The starting design is a nanobody set against a bacterial DUF2249 domain-containing protein, resting on a patch of helices and adjoining loops.

Target sequence: MAFLDNRGLEPPEPMMRVLEALARLGPEEELEVLNDRRPLFLYPILEERGYVHETTENPDGTVRIRIRRRQG

Starting nanobody: QVKLQESGGGLVQPGGSLRLSCASSVPISSIDVMGWYRQAPGKQRELVAGILNTGSTLYADSVKGRFTISRDDAKNTVFLQMNSLTTEDTAVYYCNAVQLRGGGASNYWGQGTQVTVSS

Every structure and every change in binding here comes from computation, not measurement. Residues are numbered sequentially along each chain, not by an antibody scheme.

The nanobody's CDR3 lies across the target's Met16, Leu19 and Glu20. CDR2 covers the target's Phe41 and Ile45 and hydrogen-bonds to its Glu48, while Asp32 in CDR1 forms a salt bridge with target Arg49. The framework joins in too: its Tyr37, Trp109 and Leu47 meet the target's Pro11, Pro12 and Phe41, respectively. Each trial mutates the best nanobody so far, called the template.

## Trial 1: Position 106

Q: What does glycine in place of Ser106 do?

A: Predicted binding is about the same, so the template stays. This CDR3 residue only grazes target Met16 in either form, which suggests the serine side chain contributes little.

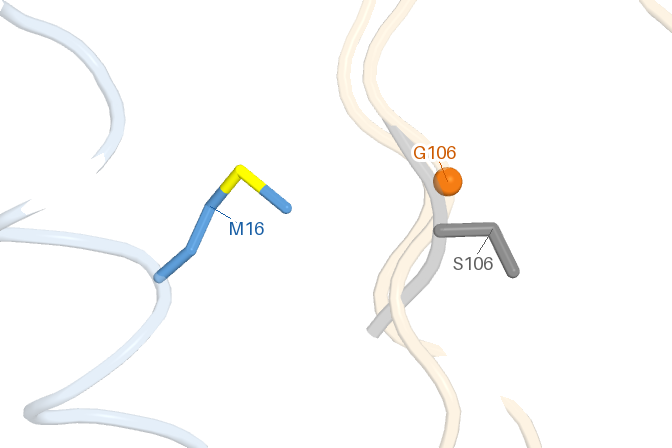
Glycine in place of Ser106 near target Met16, with the old side chain in gray, the new residue in orange and the target's residues in blue. These views use one predicted model apiece and draw its polar contacts as dashes; only those that persist from model to model count as bonds in the text.

## Trial 2: Positions 56 and 105

Q: What about arginine in place of Ser56, together with leucine in place of Ala105?

A: The pair is predicted to leave binding much as it was and is not kept. In CDR2, Arg56 trades serine's hydrogen bond to target Glu48 for a salt bridge with target Glu47 and packing against Pro44. In CDR3, Leu105 still rests on the target's Met16 and Glu20 but lacks alanine's backbone hydrogen bond to Glu20. A gain and a loss may cancel, or neither may matter much.

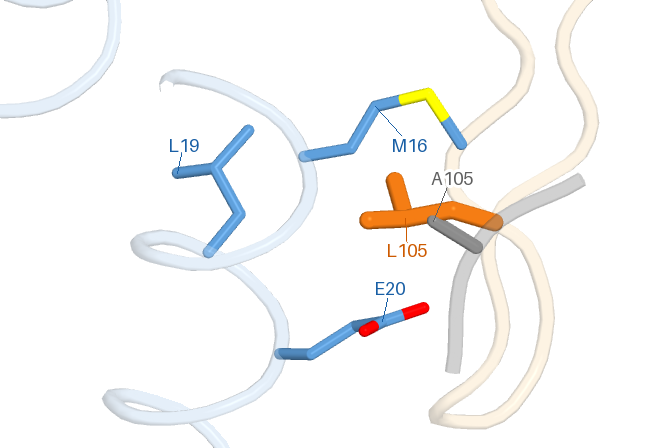
Leucine in place of Ala105, with target Met16, Leu19 and Glu20.

## Trial 3: Position 58

Q: How does threonine in place of Leu58 fare?

A: It makes no clear difference to predicted binding, and leucine remains. Leu58 in CDR2 leans on target Phe41. Threonine meets both Phe41 and neighboring Leu40, and the binder's Tyr37 now reaches Phe41 too. The added contacts may only make up for threonine's smaller nonpolar surface.

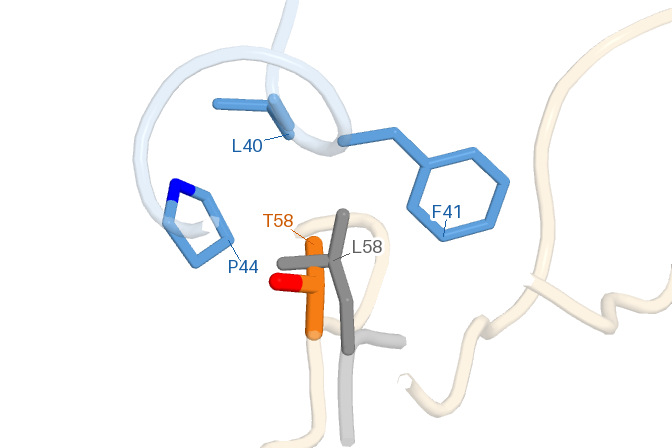
Threonine in place of Leu58, with target Leu40, Phe41 and Pro44.

## Trial 4: Position 98

Q: What happens with isoleucine in place of Val98?

A: Binding is predicted to hold steady, and the template is unchanged. Valine in CDR3 sits against target Met16, and isoleucine extends that contact to target Pro12. There seems to be room for another carbon, but little reward for it.

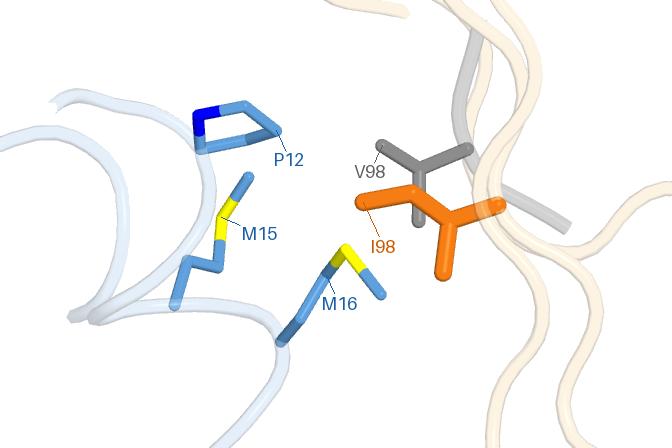
Isoleucine in place of Val98, with target Pro12, Met15 and Met16.

## Trial 5: Positions 50 and 98

Q: And arginine in place of Gly50, with tyrosine in place of Val98?

A: This combination is predicted to impair binding and is dropped. In the template, Gly50 in CDR2 just brushes target Phe41, and Val98 lies against target Met16. The variant cannot be placed reliably on the target, so its contacts are unknown. Crowding by either larger side chain is a plausible cause.

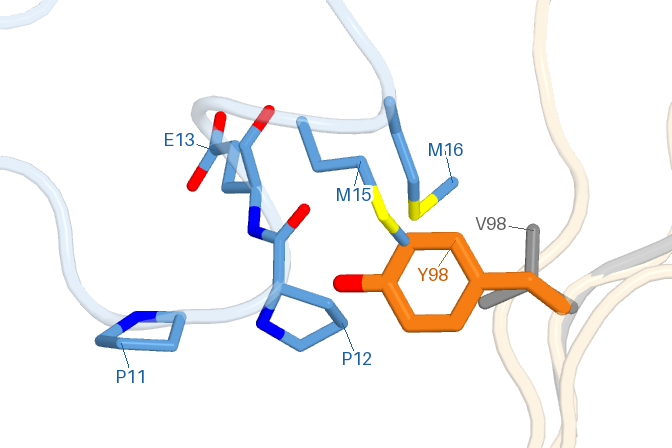
Tyrosine in place of Val98, laid onto the template's pose near target Pro12, Met15 and Met16.

## Trial 6: Position 107

Q: What does tyrosine in place of Asn107 do?

A: It is predicted to impair binding, so asparagine stays. Asn107 in CDR3 nestles against target Met16, whereas the variant has no trustworthy modelled position. An aromatic ring may be too bulky here, though there are no new contacts to confirm it.

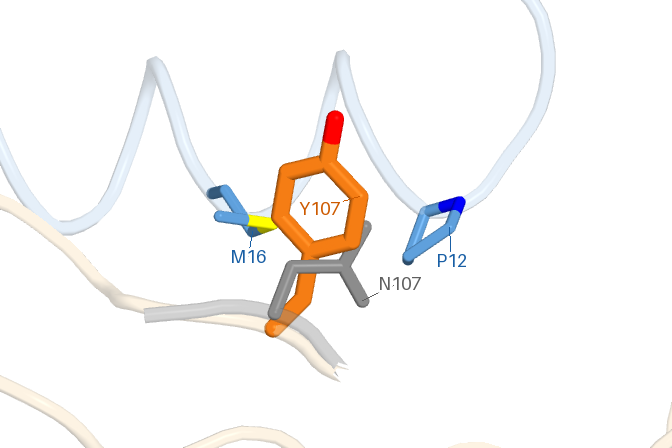
Tyrosine in place of Asn107, laid onto the template's pose near target Pro12 and Met16.

## Trial 7: Positions 54 and 56

Q: What comes of serine in place of Thr54, plus arginine in place of Ser56?

A: Together they are predicted to improve binding, and this design becomes the template. Ser54 preserves threonine's hydrogen bond to target Glu48. Where Ser56 offered a hydrogen bond to that same glutamate, Arg56 lies along the target's Pro44 and Glu48 and forms salt bridges with Glu47 and Glu48. A long, positive side chain looks well suited to this acidic stretch of helix. Still, the mutations arrive together, and the earlier pair containing Arg56 was neutral, so neither can claim the credit alone.

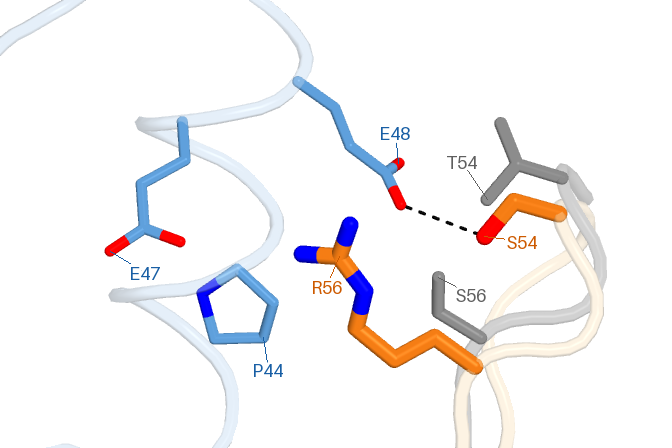
Serine in place of Thr54 and arginine in place of Ser56, with target Pro44, Glu47 and Glu48.

## Trial 8: Positions 54 and 103

Q: How about methionine in place of Ser54 and histidine in place of Gly103?

A: The prediction is that they impair binding, and both are discarded. Met54 touches target Glu48 but has no hydroxyl to keep serine's hydrogen bond. His103 in CDR3, like glycine, only skims the target's Glu20 and Ala23. Elsewhere, the binder's Arg56 stops packing against Glu48, and its Ala105 loses the backbone hydrogen bond to Glu20. The lost hydrogen bonds may explain the result, with either mutation potentially responsible.

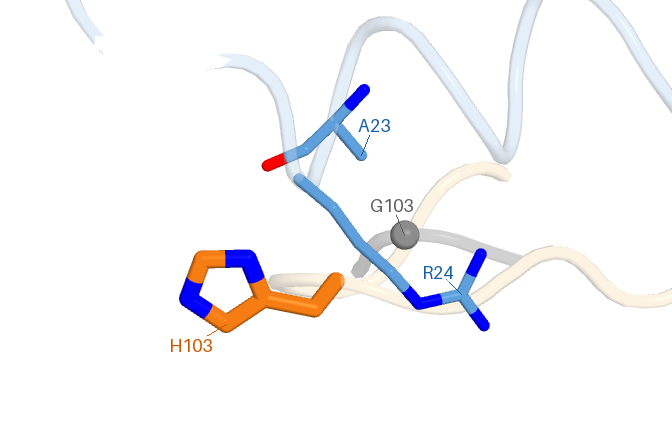
Histidine in place of Gly103, with target Ala23 and Arg24.

## Trial 9: Positions 35 and 52

Q: What follows from valine in place of Gly35 and lysine in place of Leu52?

A: The two are predicted to impair binding, leaving the template as it is. Val35 in CDR1 reaches target Phe41, where glycine had no steady contact. Lys52 in CDR2 gains a salt bridge with target Glu48 but gives up leucine's packing on target Pro44 and Ile45. The binder also loses Ser54's hydrogen bond and Arg56's packing at Glu48, along with Ala105's backbone bond to target Glu20. One reading is that lysine uncovers a nonpolar patch while competing for a glutamate that already has partners.

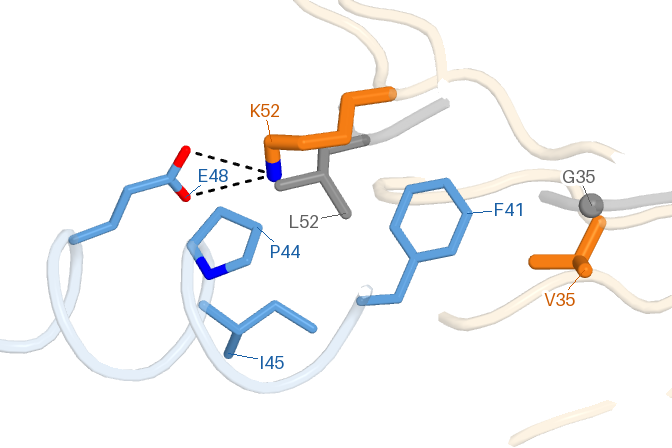
Valine in place of Gly35 and lysine in place of Leu52, with target Phe41, Pro44, Ile45 and Glu48.

## Trial 10: Position 104

Q: What does isoleucine in place of Gly104 do?

A: It is predicted to improve binding greatly and joins the template. Its own contacts do not explain why, since both residues merely graze target Glu20. Elsewhere, the binder's Val33 gains packing against target Met15, while its Arg56 loses packing against target Glu48. Replacing flexible glycine with a branched residue may steady CDR3 in a useful shape.

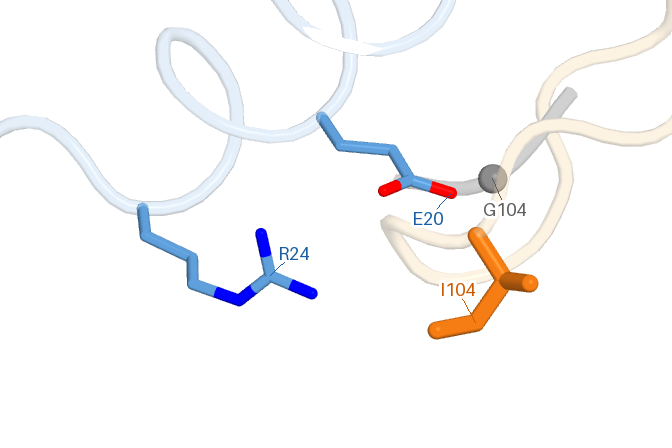
Isoleucine in place of Gly104, with target Glu20 and Arg24.

## Trial 11: Position 56

Q: How does glutamine in place of Arg56 fare?

A: Predicted binding hardly moves, and arginine is retained. Arginine rests on target Pro44 and pairs with target Glu47, whereas glutamine only brushes Pro44 and Glu48. The binder's Leu52 also shifts its packing from Pro44 to Glu48. The salt bridge appears dispensable, as often happens where water competes for the charges.

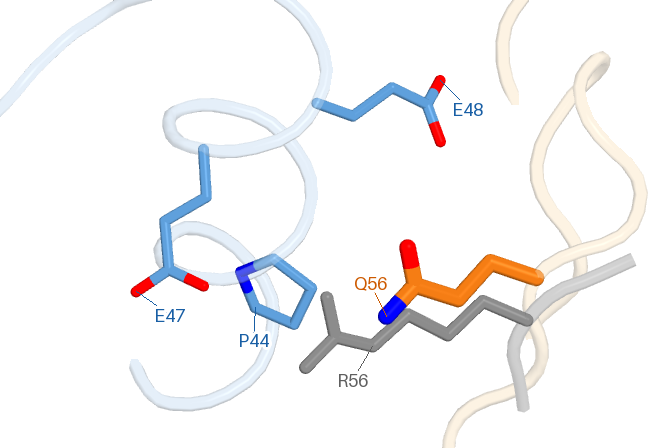
Glutamine in place of Arg56, with target Pro44, Glu47 and Glu48.

## Trial 12: Position 56 again

Q: What about serine in place of Arg56, restoring the starting residue?

A: Binding is again predicted to be about level, so the template keeps arginine. Serine exchanges the contacts with target Pro44 and Glu47 for a hydrogen bond to Glu48. The binder's Val33, Leu52 and Leu100 lose packing against the target's Ile45, Pro44 and Leu19, respectively, at no clear cost. In this template, position 56 seems to accept quite different polar side chains.

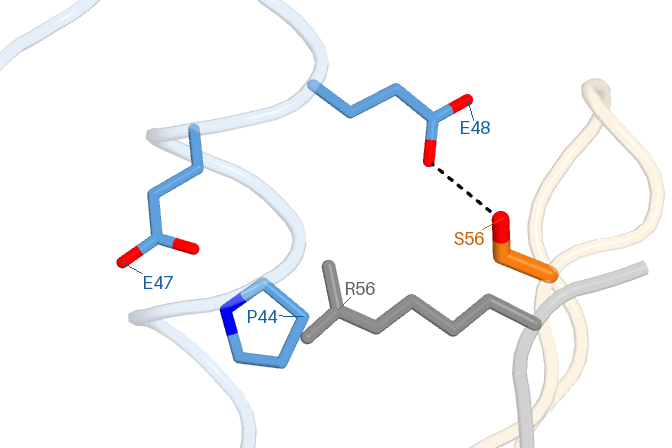
Serine in place of Arg56, with target Pro44, Glu47 and Glu48.

## Trial 13: Back to position 98

Q: What happens with threonine in place of Val98?

A: This mutation is predicted to impair binding and is set aside. In the current template, valine sits among the target's Pro12, Met15 and Met16. Threonine holds only Met15, and the binder's Val33 loses its own contact with that methionine. Because threonine resembles valine in shape, and isoleucine was tolerated earlier, the likely problem is a hydroxyl in nonpolar surroundings.

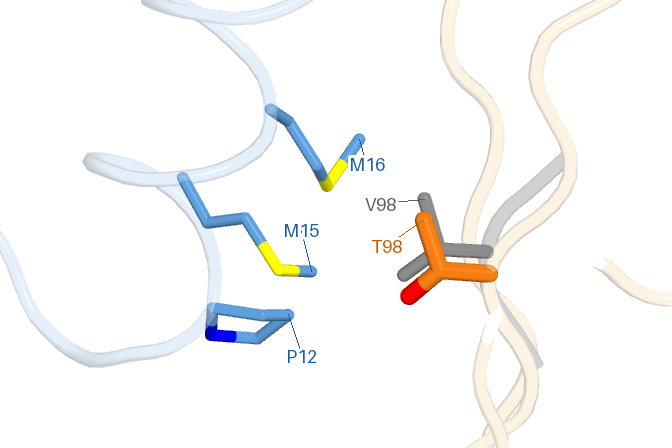
Threonine in place of Val98, with target Pro12, Met15 and Met16.

## Trial 14: Back to position 106

Q: What does histidine in place of Ser106 do?

A: No real change in binding is predicted, and serine stays. Histidine makes the same glancing contact with target Met16. With glycine also neutral, this side chain probably has little role at the interface.

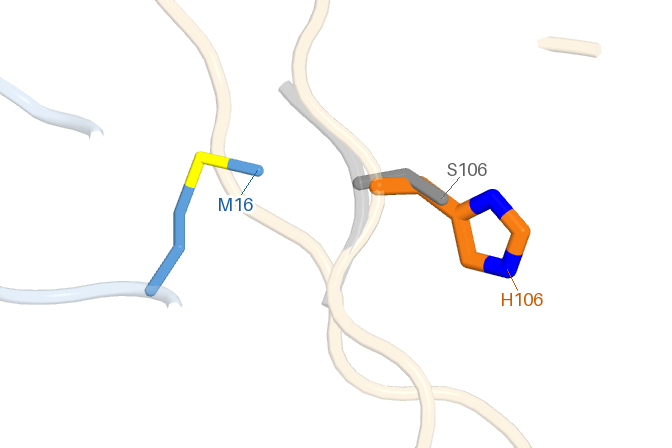
Histidine in place of Ser106, with target Met16.

## Trial 15: Positions 103 and 105

Q: What comes of histidine in place of Gly103, with tryptophan in place of Ala105?

A: They are predicted to impair binding severely, and neither is carried forward. Glycine's light touch on the target's Glu20, Ala23 and Arg24 gives way to no steady contact. Trp105 lies against target Leu19, Glu20 and Arg49, without alanine's packing on Met16 or its backbone bond to Glu20. The binder's Leu100 also comes off Leu19, and its Val33 off target Met15. The large ring may displace CDR3, but His103 appeared in another unfavorable pair and could share the blame.

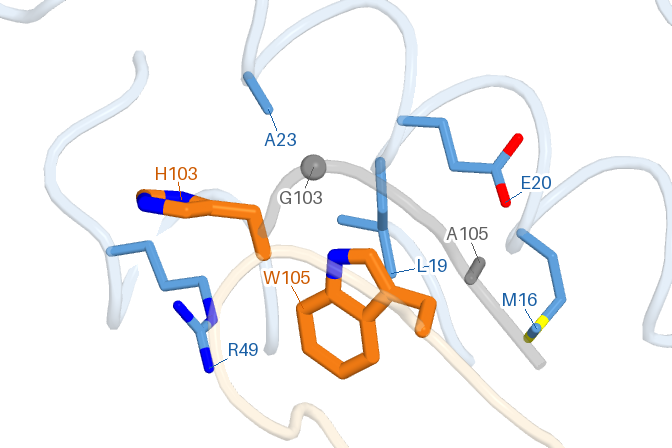
Tryptophan in place of Ala105 and histidine in place of Gly103, with target Met16, Leu19, Glu20, Ala23 and Arg49.

## Trial 16: Position 32

Q: How does leucine in place of Asp32 fare?

A: Leucine is predicted to improve binding and enters the template. This CDR1 position gives up its salt bridge with target Arg49 and settles against target Ile45, while the binder's Val98 loses contact with target Met16. Covering nonpolar surface may be worth more here than a charge pair that must shed water to form.

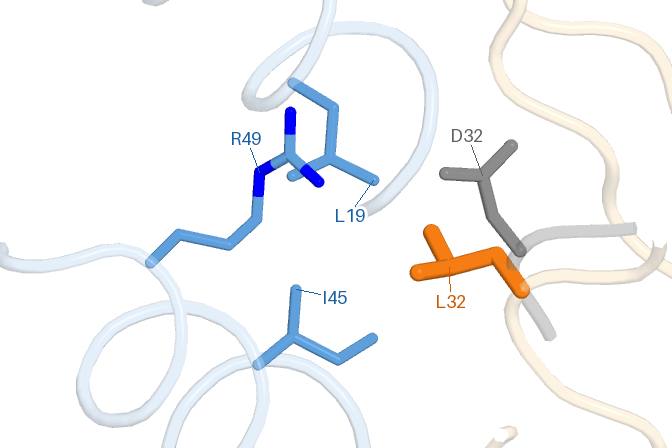
Leucine in place of Asp32, with target Leu19, Ile45 and Arg49.

## The resulting design

The best design carries leucine in place of Asp32, serine in place of Thr54, arginine in place of Ser56 and isoleucine in place of Gly104. Together they are predicted to improve binding greatly over the start, with a confidently modelled interface.

Final nanobody: QVKLQESGGGLVQPGGSLRLSCASSVPISSILVMGWYRQAPGKQRELVAGILNSGRTLYADSVKGRFTISRDDAKNTVFLQMNSLTTEDTAVYYCNAVQLRGGIASNYWGQGTQVTVSS

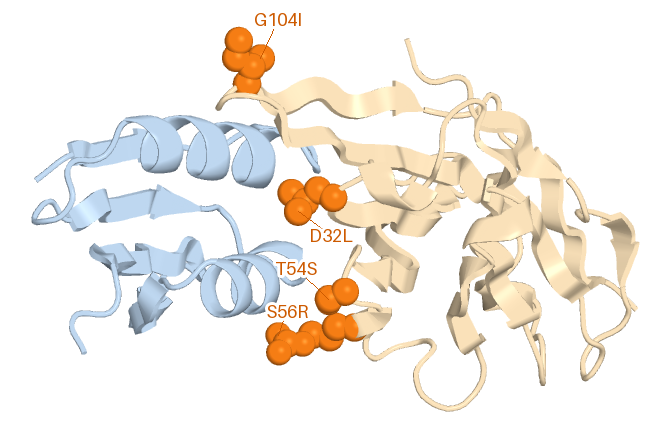
The whole final complex, with the target in pale blue, the binder in pale orange and the side chains that differ from the start as orange spheres.

## What this target wants

The predictions favor nonpolar cover for two target patches. Around the target's Pro11, Pro12, Met15, Met16 and Leu19, the binder supplies Tyr37, Val98, Leu100, Ala105 and Trp109, with Asn96 and Asn107 packed alongside. Over the target's Phe41, Pro44 and Ile45, it supplies Leu32, Val33, Leu47, Leu52 and Leu58. On the binder, valine or isoleucine suits position 98, leucine is favored over aspartate at 32, and isoleucine is strongly favored over glycine at 104, perhaps through loop shape.

The favored designs also keep hydrogen bonds from a small hydroxyl residue at binder position 54 to target Glu48, and from the binder's Ala105 backbone to target Glu20. Binder positions 56 and 106 are more forgiving.

The predictions argue against threonine at binder position 98 and tyrosine at 107. With less certainty, because these mutations came in pairs, they also discourage lysine at 52, methionine at 54, tyrosine at 98, tryptophan at 105, and larger residues in place of the glycines at 35, 50 and 103.